A phenylalanine on a surface loop marks the middle of this site, with greasy side chains nearby and charged ones around the rim. It belongs to the target, a flavodoxin domain-containing protein from Saccharicrinis aurantiacus. Every structure and every effect on binding described here comes from computation, not experiment.

Target sequence: MATAILYRSKHGTTLKAAQLIQAKLHDKIIDLYNLRHHRSLSIESYDTIIIGGSIHSGRLQSDLKRLMAKKQNELLTKKLGLFLCCMEEQPKSQHQFNQAFPEILRNHAICKSIMGGEFLLEEMNFAEKFLIKKAAGVTDSISKLKLEEIEYFAAKVNAS

Starting binder, a 64-residue minibinder: MTLEEKQKLLSNYYNVEQYVRLKLREARESGAPPERIAKLEFALRELRKAIRRSRRAVAEAERQ

Predicted complex (target, then binder):
């Protein structure tokens, strides 16, 4: 049994979630593919496909949308997991999930999760940091990554 | 800065922008004072400027 985890983003929450899922899956072969570097990826040899993305300017990344459109029929023959990393909370996070992933794939998926997100204030310059602290009322970096949800997602994939 | 560092910064900006957008929506829905809403709107505009600059920096680094 082989699983491919397809994601877009070199850094941040999506990669972290993908790596945590990879570590929890029981399959003998669990490959991670950053779609930036694998634009002509074949999924033929995988039994399970997991697709994970994040929201950029209110939308799922275009590489992921293009892959799902191009490979829709093939994806419907696989065990499919879908996850989204975003800073939004319910119910808006569910709306973002539904807009990001086509209904036909959402209906087919064996598991669907919203993993949350995080940001680091120290990565911003002083003026930006000050502005965000005053405007948004934050005092420090925020991690809303849902580790229990990530574990639950992996457990559902393992059980399927 | 390396390409990797630029990509990390851009990813961070996107998450901060999402968070500020969430706070702005909450403020509007709760009837927050106009000054509070204006502060959040200004922060969102500045974040979007930072995102545009960061995207250009990533694109330039990718060409090298």
């Amino acid at each position: 049994m082989a699983t491919a985890i397809l994601y877009r983003s070199k850094h941040g929450t999506t990669l972290k979630a993908a790596q945590l899922i990879q570590a929890k899956l029981h399959d003998k072969i669990i490959d991670l593919y950053n779609l930036r570097h694998h634009r002509s990826l074949s999924i033929e040899s995988y039994d399970t496909i997991i697709i994970g993305g994040s929201i950029h300017s209110g939308r799922l990344q275009s590489d992921l949308k293009r892959l799902m459109a191009k490979k829709q029929n093939e994806l419907l023959t696989k065990k499919l997991g879908l996850f989204l990393c975003c800073m939004e909370e319910q119910p808006k996070s569910q709306h973002q999930f539904n807009q990001a992933f086509p209904e036909i794939l959402r209906n087919h998926a064996i598991c669907k999760s919203i993993m949350g997100g995080e940001f680091l204030l120290e990565e911003m310059n002083f003026a930006e940091k000050f502005l965000i602290k005053k405007a948004a009322g934050v005092t420090d970096s925020i991690s809303k990554l849902k580790l229990e949800e990530i574990e639950y997602f992996a457990a559902k994939v393992n059980a399927s | 800065m390396t390409l990797e560092e630029k990509q990390k910064l851009l990813s961070n900006y996107y998450n901060v922008e999402q968070y500020v957008r969430l706070k702005l929506r909450e403020a509007r829905e709760s009837g927050a004072p106009p000054e509070r809403i204006a502060k959040l709107e200004f922060a969102l505009r500045e974040l979007r400027k930072a995102i545009r600059r960061s995207r250009r920096a990533v694109a330039e680094a990718e060409r090298q």

The binder's first helix lies across that phenylalanine, target Phe119, while its second meets the target helix carrying Leu131 and Ala135. Each mutant is compared with the parent, the best design up to that point. Changes are always in the binder, and target residues are marked as such.

## Mutant 1

What do Lys8→Glu, Tyr19→Trp, Leu22→Ser and Ala43→Ser do to the starting design?

Result: The mutant underperforms in silico. Reversing the charge at position 8 removes a salt bridge to target Glu123. Trp19 keeps most of the tyrosine's hydrophobic partners but loses target Ala136, and little Ser22 no longer holds target Glu88. Ser43 gains a hydrogen bond to the backbone of target Leu131, apparently too little to compensate.

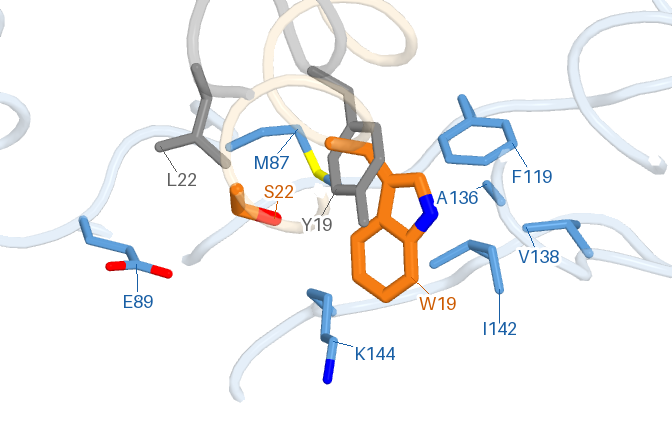
Tyr19→Trp and Leu22→Ser near target Met87, Phe119 and Val138, with old side chains gray, new ones orange and target residues blue. Each close-up shows one of several predicted models, with close polar atoms joined by dashes; the text follows the consensus of the predictions, so the two can differ.

## Mutant 2

How does the first helix respond to Val16→Ala and Leu22→Ile?

Result: Predicted binding is essentially unchanged, and the parent stays. Ala16 still touches target Phe119 but gives up the valine's contacts with target Met124 and Ile132. Ile22 adds target Met87 to the existing contact with target Glu88. The two may offset each other, or both may matter little.

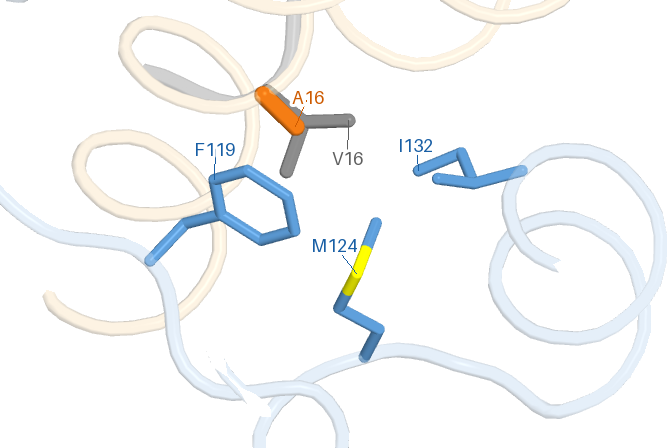
Val16→Ala beside target Phe119, Met124 and Ile132.

## Mutant 3

What follows from Glu4→Ile, Tyr14→Val, Arg25→Gln and Leu47→Glu?

Result: This set is expected to hurt. Ile4 loses contact with target His11, and Val14 touches that histidine instead of target His56. Gln25 trades a salt bridge to target Glu88 for a hydrogen bond to target Lys92, although binder Arg21 takes over the bridge. Glu47 only grazes target Ile132, where leucine packed, and a carboxylate plausibly suits that greasy surface poorly.

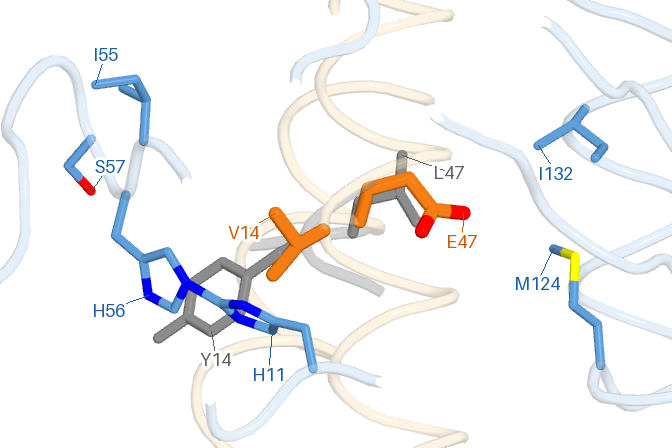
Tyr14→Val and Leu47→Glu with target His11, His56, Met124 and Ile132.

## Mutant 4

How does the binder fare with Ser11→Ala, Tyr14→Leu, Arg36→Tyr and Glu46→Ala?

Result: The outcome is a predicted loss, with a placement too uncertain to show new contacts. In the parent, Tyr14 rests on target His56, binder Arg36 hydrogen-bonds to the backbone of target Ala135, Glu46 lies against target Leu131, and Ser11 contributes little contact. Disturbing both helices at once may remove too much support.

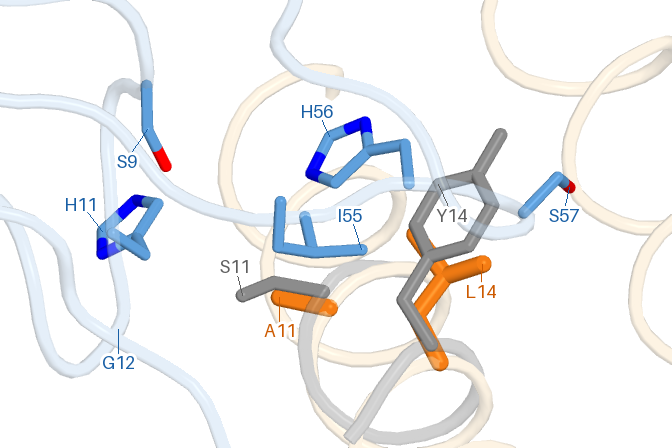
Tyr14→Leu and Ser11→Ala, laid onto the parent's pose, near target Ser9, His11 and His56.

## Mutant 5

What happens with Lys8→Tyr and Val16→Met?

Result: The pair is predicted to weaken binding, and no reliable bound arrangement emerges. Tyrosine cannot reproduce the lysine's salt bridge to target Glu123. Methionine is hydrophobic like valine, but its length may crowd the space beside target Phe119 and Met124.

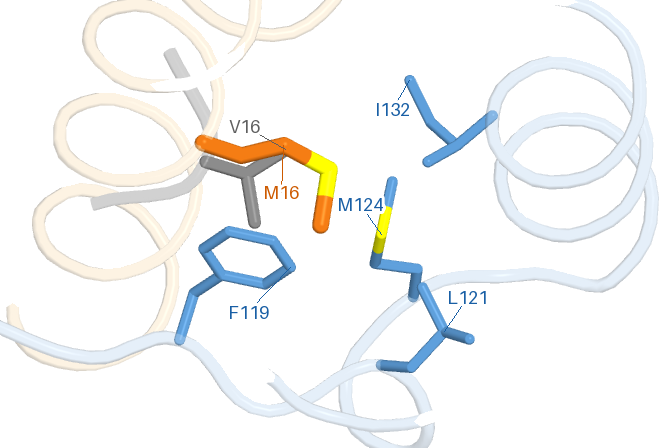
Val16→Met with target Phe119, Met124 and Ile132.

## Mutant 6

What is the effect of Ser11→Asp and Lys39→Leu?

Result: A large predicted gain makes this mutant the parent. Where serine merely brushed the target, Asp11 hydrogen-bonds to target Ser9 and His56, whose side chains can both donate to a carboxylate. Leu39 keeps the contact with target Ala135 and adds target Lys134. It probably suits the lysine's hydrocarbon stem, and it removes a nearby positive charge. The credit cannot be divided between the two changes.

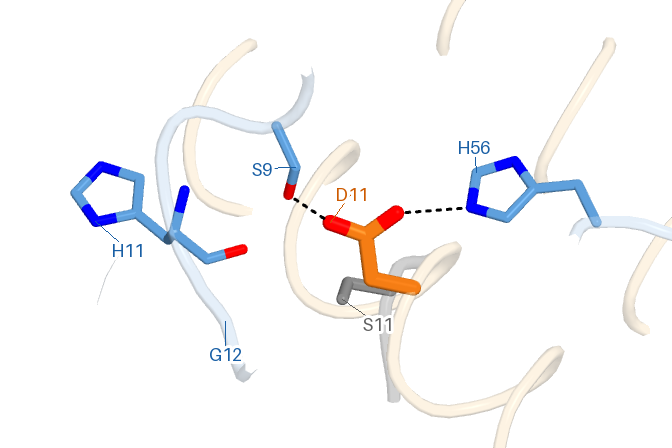
Ser11→Asp among target Ser9, His11, Gly12 and His56.

## Mutant 7

Where do Phe42→Asp and Glu62→Gly leave the design?

Result: It underperforms the parent in silico. The phenyl ring covered target Leu131, which the short, charged Asp42 scarcely reaches. Gly62 gives up the salt bridge to target Arg36, and glycine also tends to loosen a helix. Either could explain the decline.

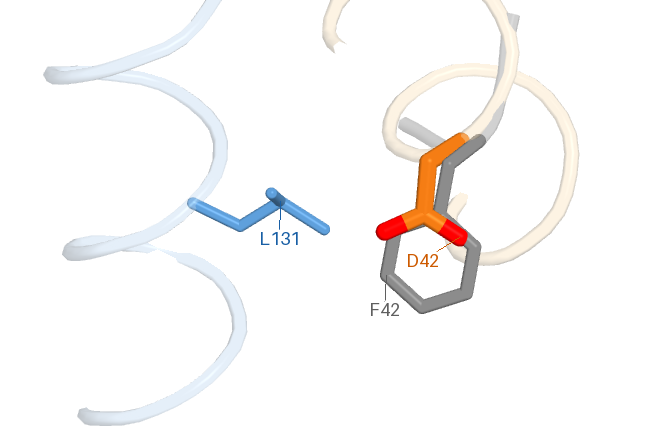
Phe42→Asp beside target Leu131.

## Mutant 8

How do Phe42→Lys and Ala43→Leu affect the second helix?

Result: They are expected to help, and both are carried forward. Lys42 preserves the packing on target Leu131, presumably through its long carbon chain, so an aromatic ring is not required. Leu43 reaches beyond the alanine's contact with target Leu131 to touch target Ile132. This extra hydrophobic cover may outweigh contacts lost on the first helix, including that between Val16 and target Ile132.

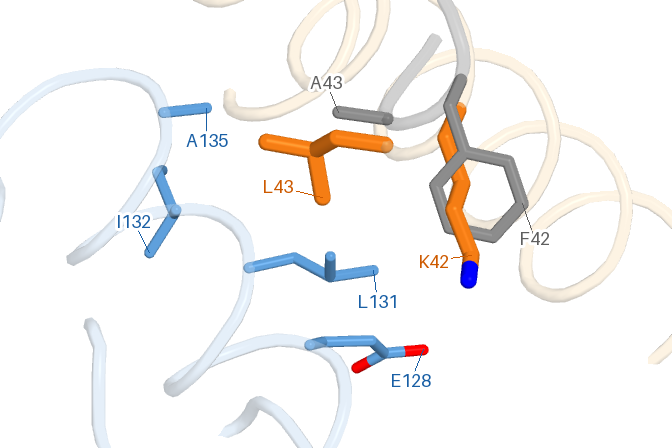
Ala43→Leu and Phe42→Lys with target Glu128, Leu131, Ile132 and Ala135.

## Mutant 9

What comes of Gln7→Arg and Asn12→Gln?

Result: Binding is predicted to weaken sharply, and the model cannot settle on a position for the binder. Gln7 lay against target Lys10 and Arg36, where another positive charge could be repelled. Asn12 fitted against target Phe119, Leu120 and Glu123 and hydrogen-bonded to the backbone of that leucine. Glutamine's extra carbon may put the amide out of register.

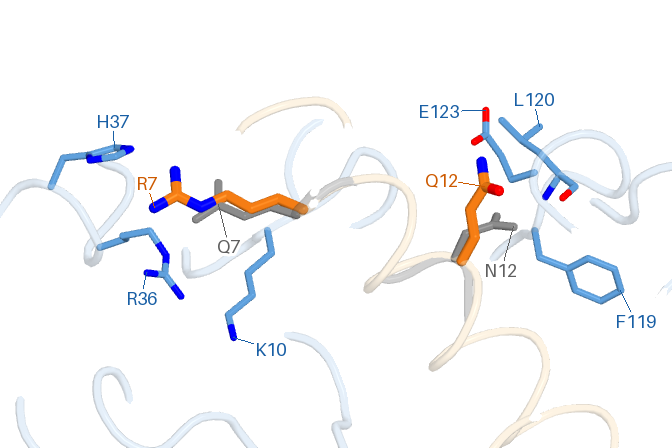
Asn12→Gln and Gln7→Arg, laid onto the parent's pose, with target Lys10, Arg36, Phe119 and Leu120.

## Mutant 10

What do Asn12→Phe and Lys42→Glu bring?

Result: They bring a large predicted loss, with no trustworthy docking arrangement. Phenylalanine cannot supply the asparagine's side-chain hydrogen bond to target Leu120, and its ring may not fit. Glu42 would place an acid by target Leu131, as Asp42 did in mutant 7, so it may share the blame.

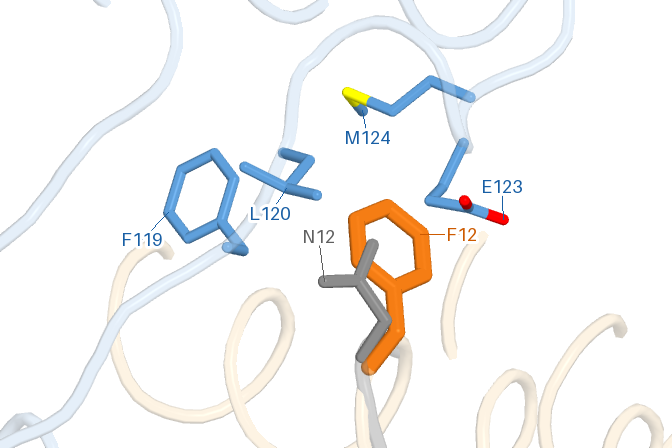
Asn12→Phe beside target Phe119, Leu120, Glu123 and Met124.

## Mutant 11

How do Gln7→Glu, Lys8→Ser, Val16→Ile and Leu47→Ile work together?

Result: The mutant outperforms the parent in silico and replaces it. Glu7 forms salt bridges with target Arg8 and Arg36, where neutral glutamine only packed against the basic patch. Nearby, binder Leu3 now touches target Arg36, and Glu4 hydrogen-bonds to target His37. Ser8 largely lets go of target His11, Ile16 keeps the valine's contacts with target Phe119 and Met124, and Ile47 meets target Glu128 where leucine only skimmed target Met124. Charge matching is the likeliest explanation, though no change is tested alone.

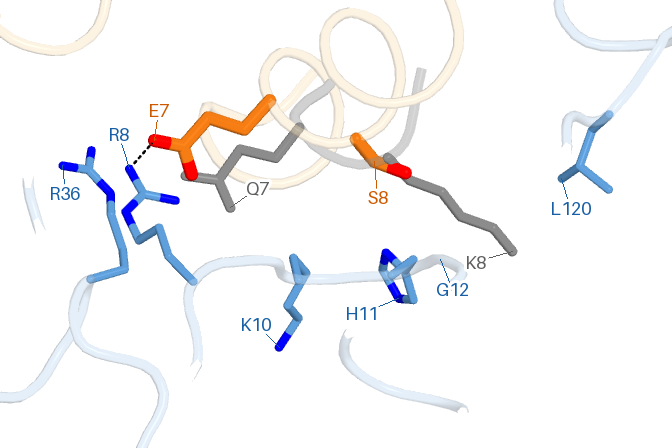
Gln7→Glu and Lys8→Ser near target Arg8, Lys10, His11 and Arg36.

## Mutant 12

What results from Glu4→Gln, Asp11→Glu, Asn15→Asp and Leu43→Gly?

Result: This combination is expected to hurt badly. Gln4 loses the salt bridge to target Lys10 and the hydrogen bond to target His37. Glu11 keeps the aspartate's charge but not its hydrogen bond to target His56, suggesting that length matters. Asp15 loses the bond to the backbone of target Glu118, perhaps because it lacks the amide donor. Gly43 leaves target Leu131 and Ile132 almost untouched.

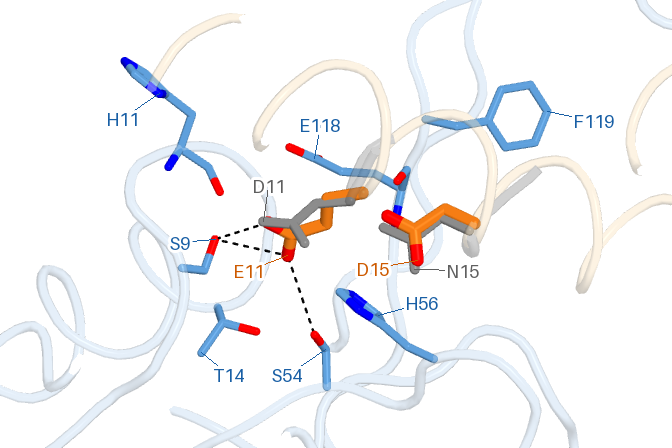
Asp11→Glu and Asn15→Asp with target Ser9, His56, Glu118 and Phe119.

## Mutant 13

How does the interface respond to Ile16→Tyr and Leu39→Phe?

Result: The mutant falls far short of the parent in silico. Tyr16 retains target Phe119 and Met124 and adds a hydrogen bond to the backbone of target Glu128, while Phe39 keeps the leucine's partners. These contacts do not explain the drop. The rings may shift their neighbors, since Leu9 and Asn12 lose target Glu123 and Tyr19 loses target Ile132.

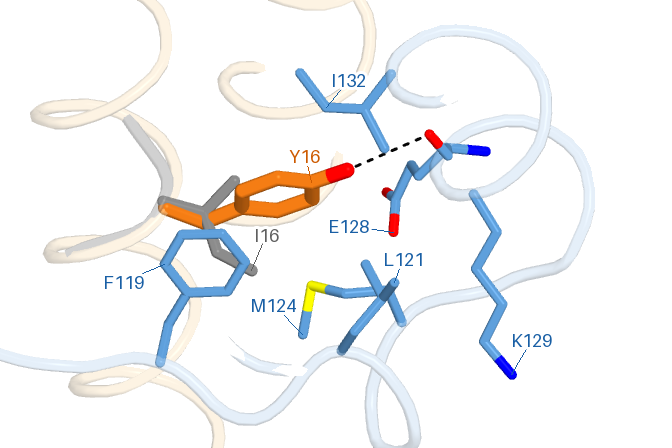
Ile16→Tyr among target Phe119, Met124, Glu128 and Ile132.

## Mutant 14

What happens when the second helix takes Leu39→Met, Leu43→Val, Glu46→Trp and Glu62→Phe?

Result: The predicted loss is large. Met39 keeps the same partners, and Trp46 adds target Glu128 to its contact with target Leu131. However, the shorter Val43 touches target Ala135 instead of Ile132, and Phe62 replaces the salt bridge to target Arg36 with packing alone. Added hydrophobic bulk seems a poor substitute for reach and charge pairing.

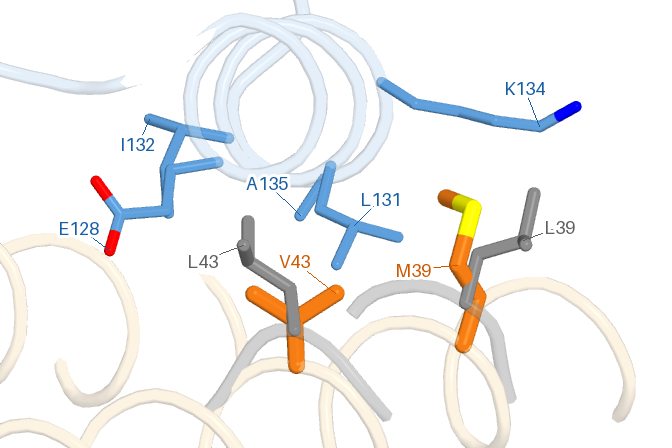
Leu43→Val and Leu39→Met with target Leu131, Ile132, Lys134 and Ala135.

## Mutant 15

What is the effect of Glu7→Arg and Asn12→Asp?

Result: These changes are predicted to weaken binding greatly. Arg7 forfeits the salt bridges to target Arg8 and Arg36 and puts a like charge beside the latter. Asp12 keeps the hydrogen bond to the backbone of target Leu120 but loses contact with target Glu123, possibly because the acids repel. As in mutant 9, positions 7 and 12 change together, so their effects cannot be separated.

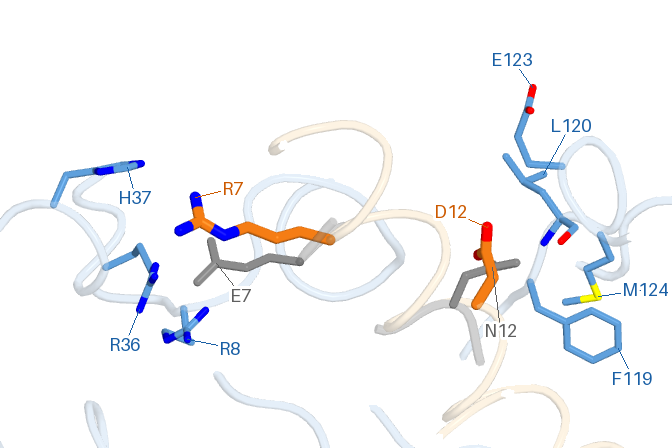
Asn12→Asp and Glu7→Arg with target Arg8, Arg36, Leu120 and Glu123.

## Mutant 16

How does the design fare with Asp11→Asn, Asn15→Val, Ile16→Phe and Glu62→Gln?

Result: The set is expected to hurt. Asn11 still hydrogen-bonds to target His56, though without a charge. Val15 packs more broadly but loses the hydrogen bond to the backbone of target Glu118, and Gln62 releases target Arg36. Phe16 gains target Ile132 while Tyr19 loses it. The new packing apparently fails to repay the lost polar interactions.

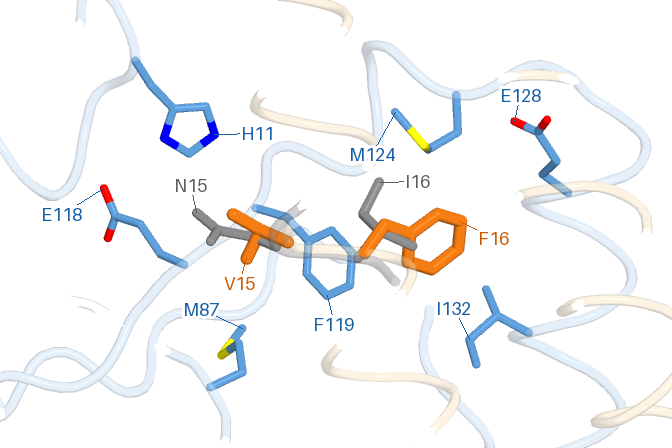
Asn15→Val and Ile16→Phe with target Met87, Glu118, Phe119 and Ile132.

## What the target wants

Mutant 11 is the best design overall, with a confidently modelled interface and a large predicted gain over the start. It carries Gln7→Glu, Lys8→Ser, Ser11→Asp, Val16→Ile, Lys39→Leu, Phe42→Lys, Ala43→Leu and Leu47→Ile.

Final sequence: MTLEEKESLLDNYYNIEQYVRLKLREARESGAPPERIALLEKLLREIRKAIRRSRRAVAEAERQ

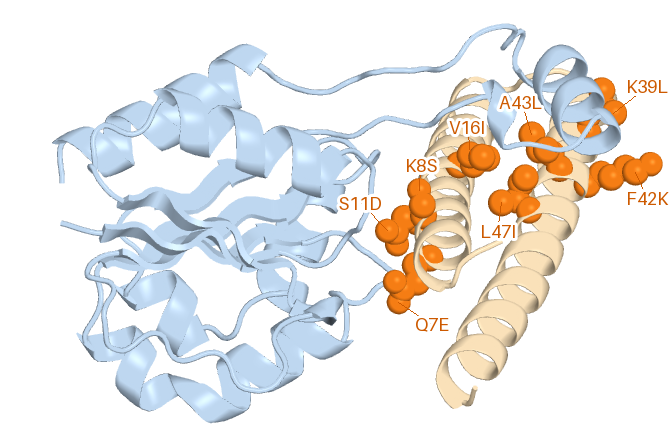
The final complex, with the target pale blue, the binder pale orange and side chains that differ from the start as orange spheres.

Because the changes come in groups, each preference is an inference. On the first helix, the predictions favor a hydrophobic center, with a modest aliphatic residue at 16 and tyrosine at 19 against target Phe119. Around it they favor short polar groups: Asp11 for target His56, and Asn12 and Asn15 for the target backbone at Leu120 and Glu118. Tyr13 and Gln18, never varied, add hydrogen bonds, and Tyr14 rests on target His56.

At the rim, the predictions favor complementary charge, with Glu4, Glu7 and Glu62 facing target Lys10, Arg8 and Arg36, and Arg25 facing target Glu88. On the second helix they favor leucines at 39 and 43 and a side chain with a substantial hydrocarbon part at 42, covering the target helix from Leu131 to Ala135.

The features to avoid, each seen only in mutants with predicted losses, are arginine at 7, any replacement for Asn12, long or aromatic side chains at 16, acids at 42, shortening of Leu43 and removal of the acid at 62.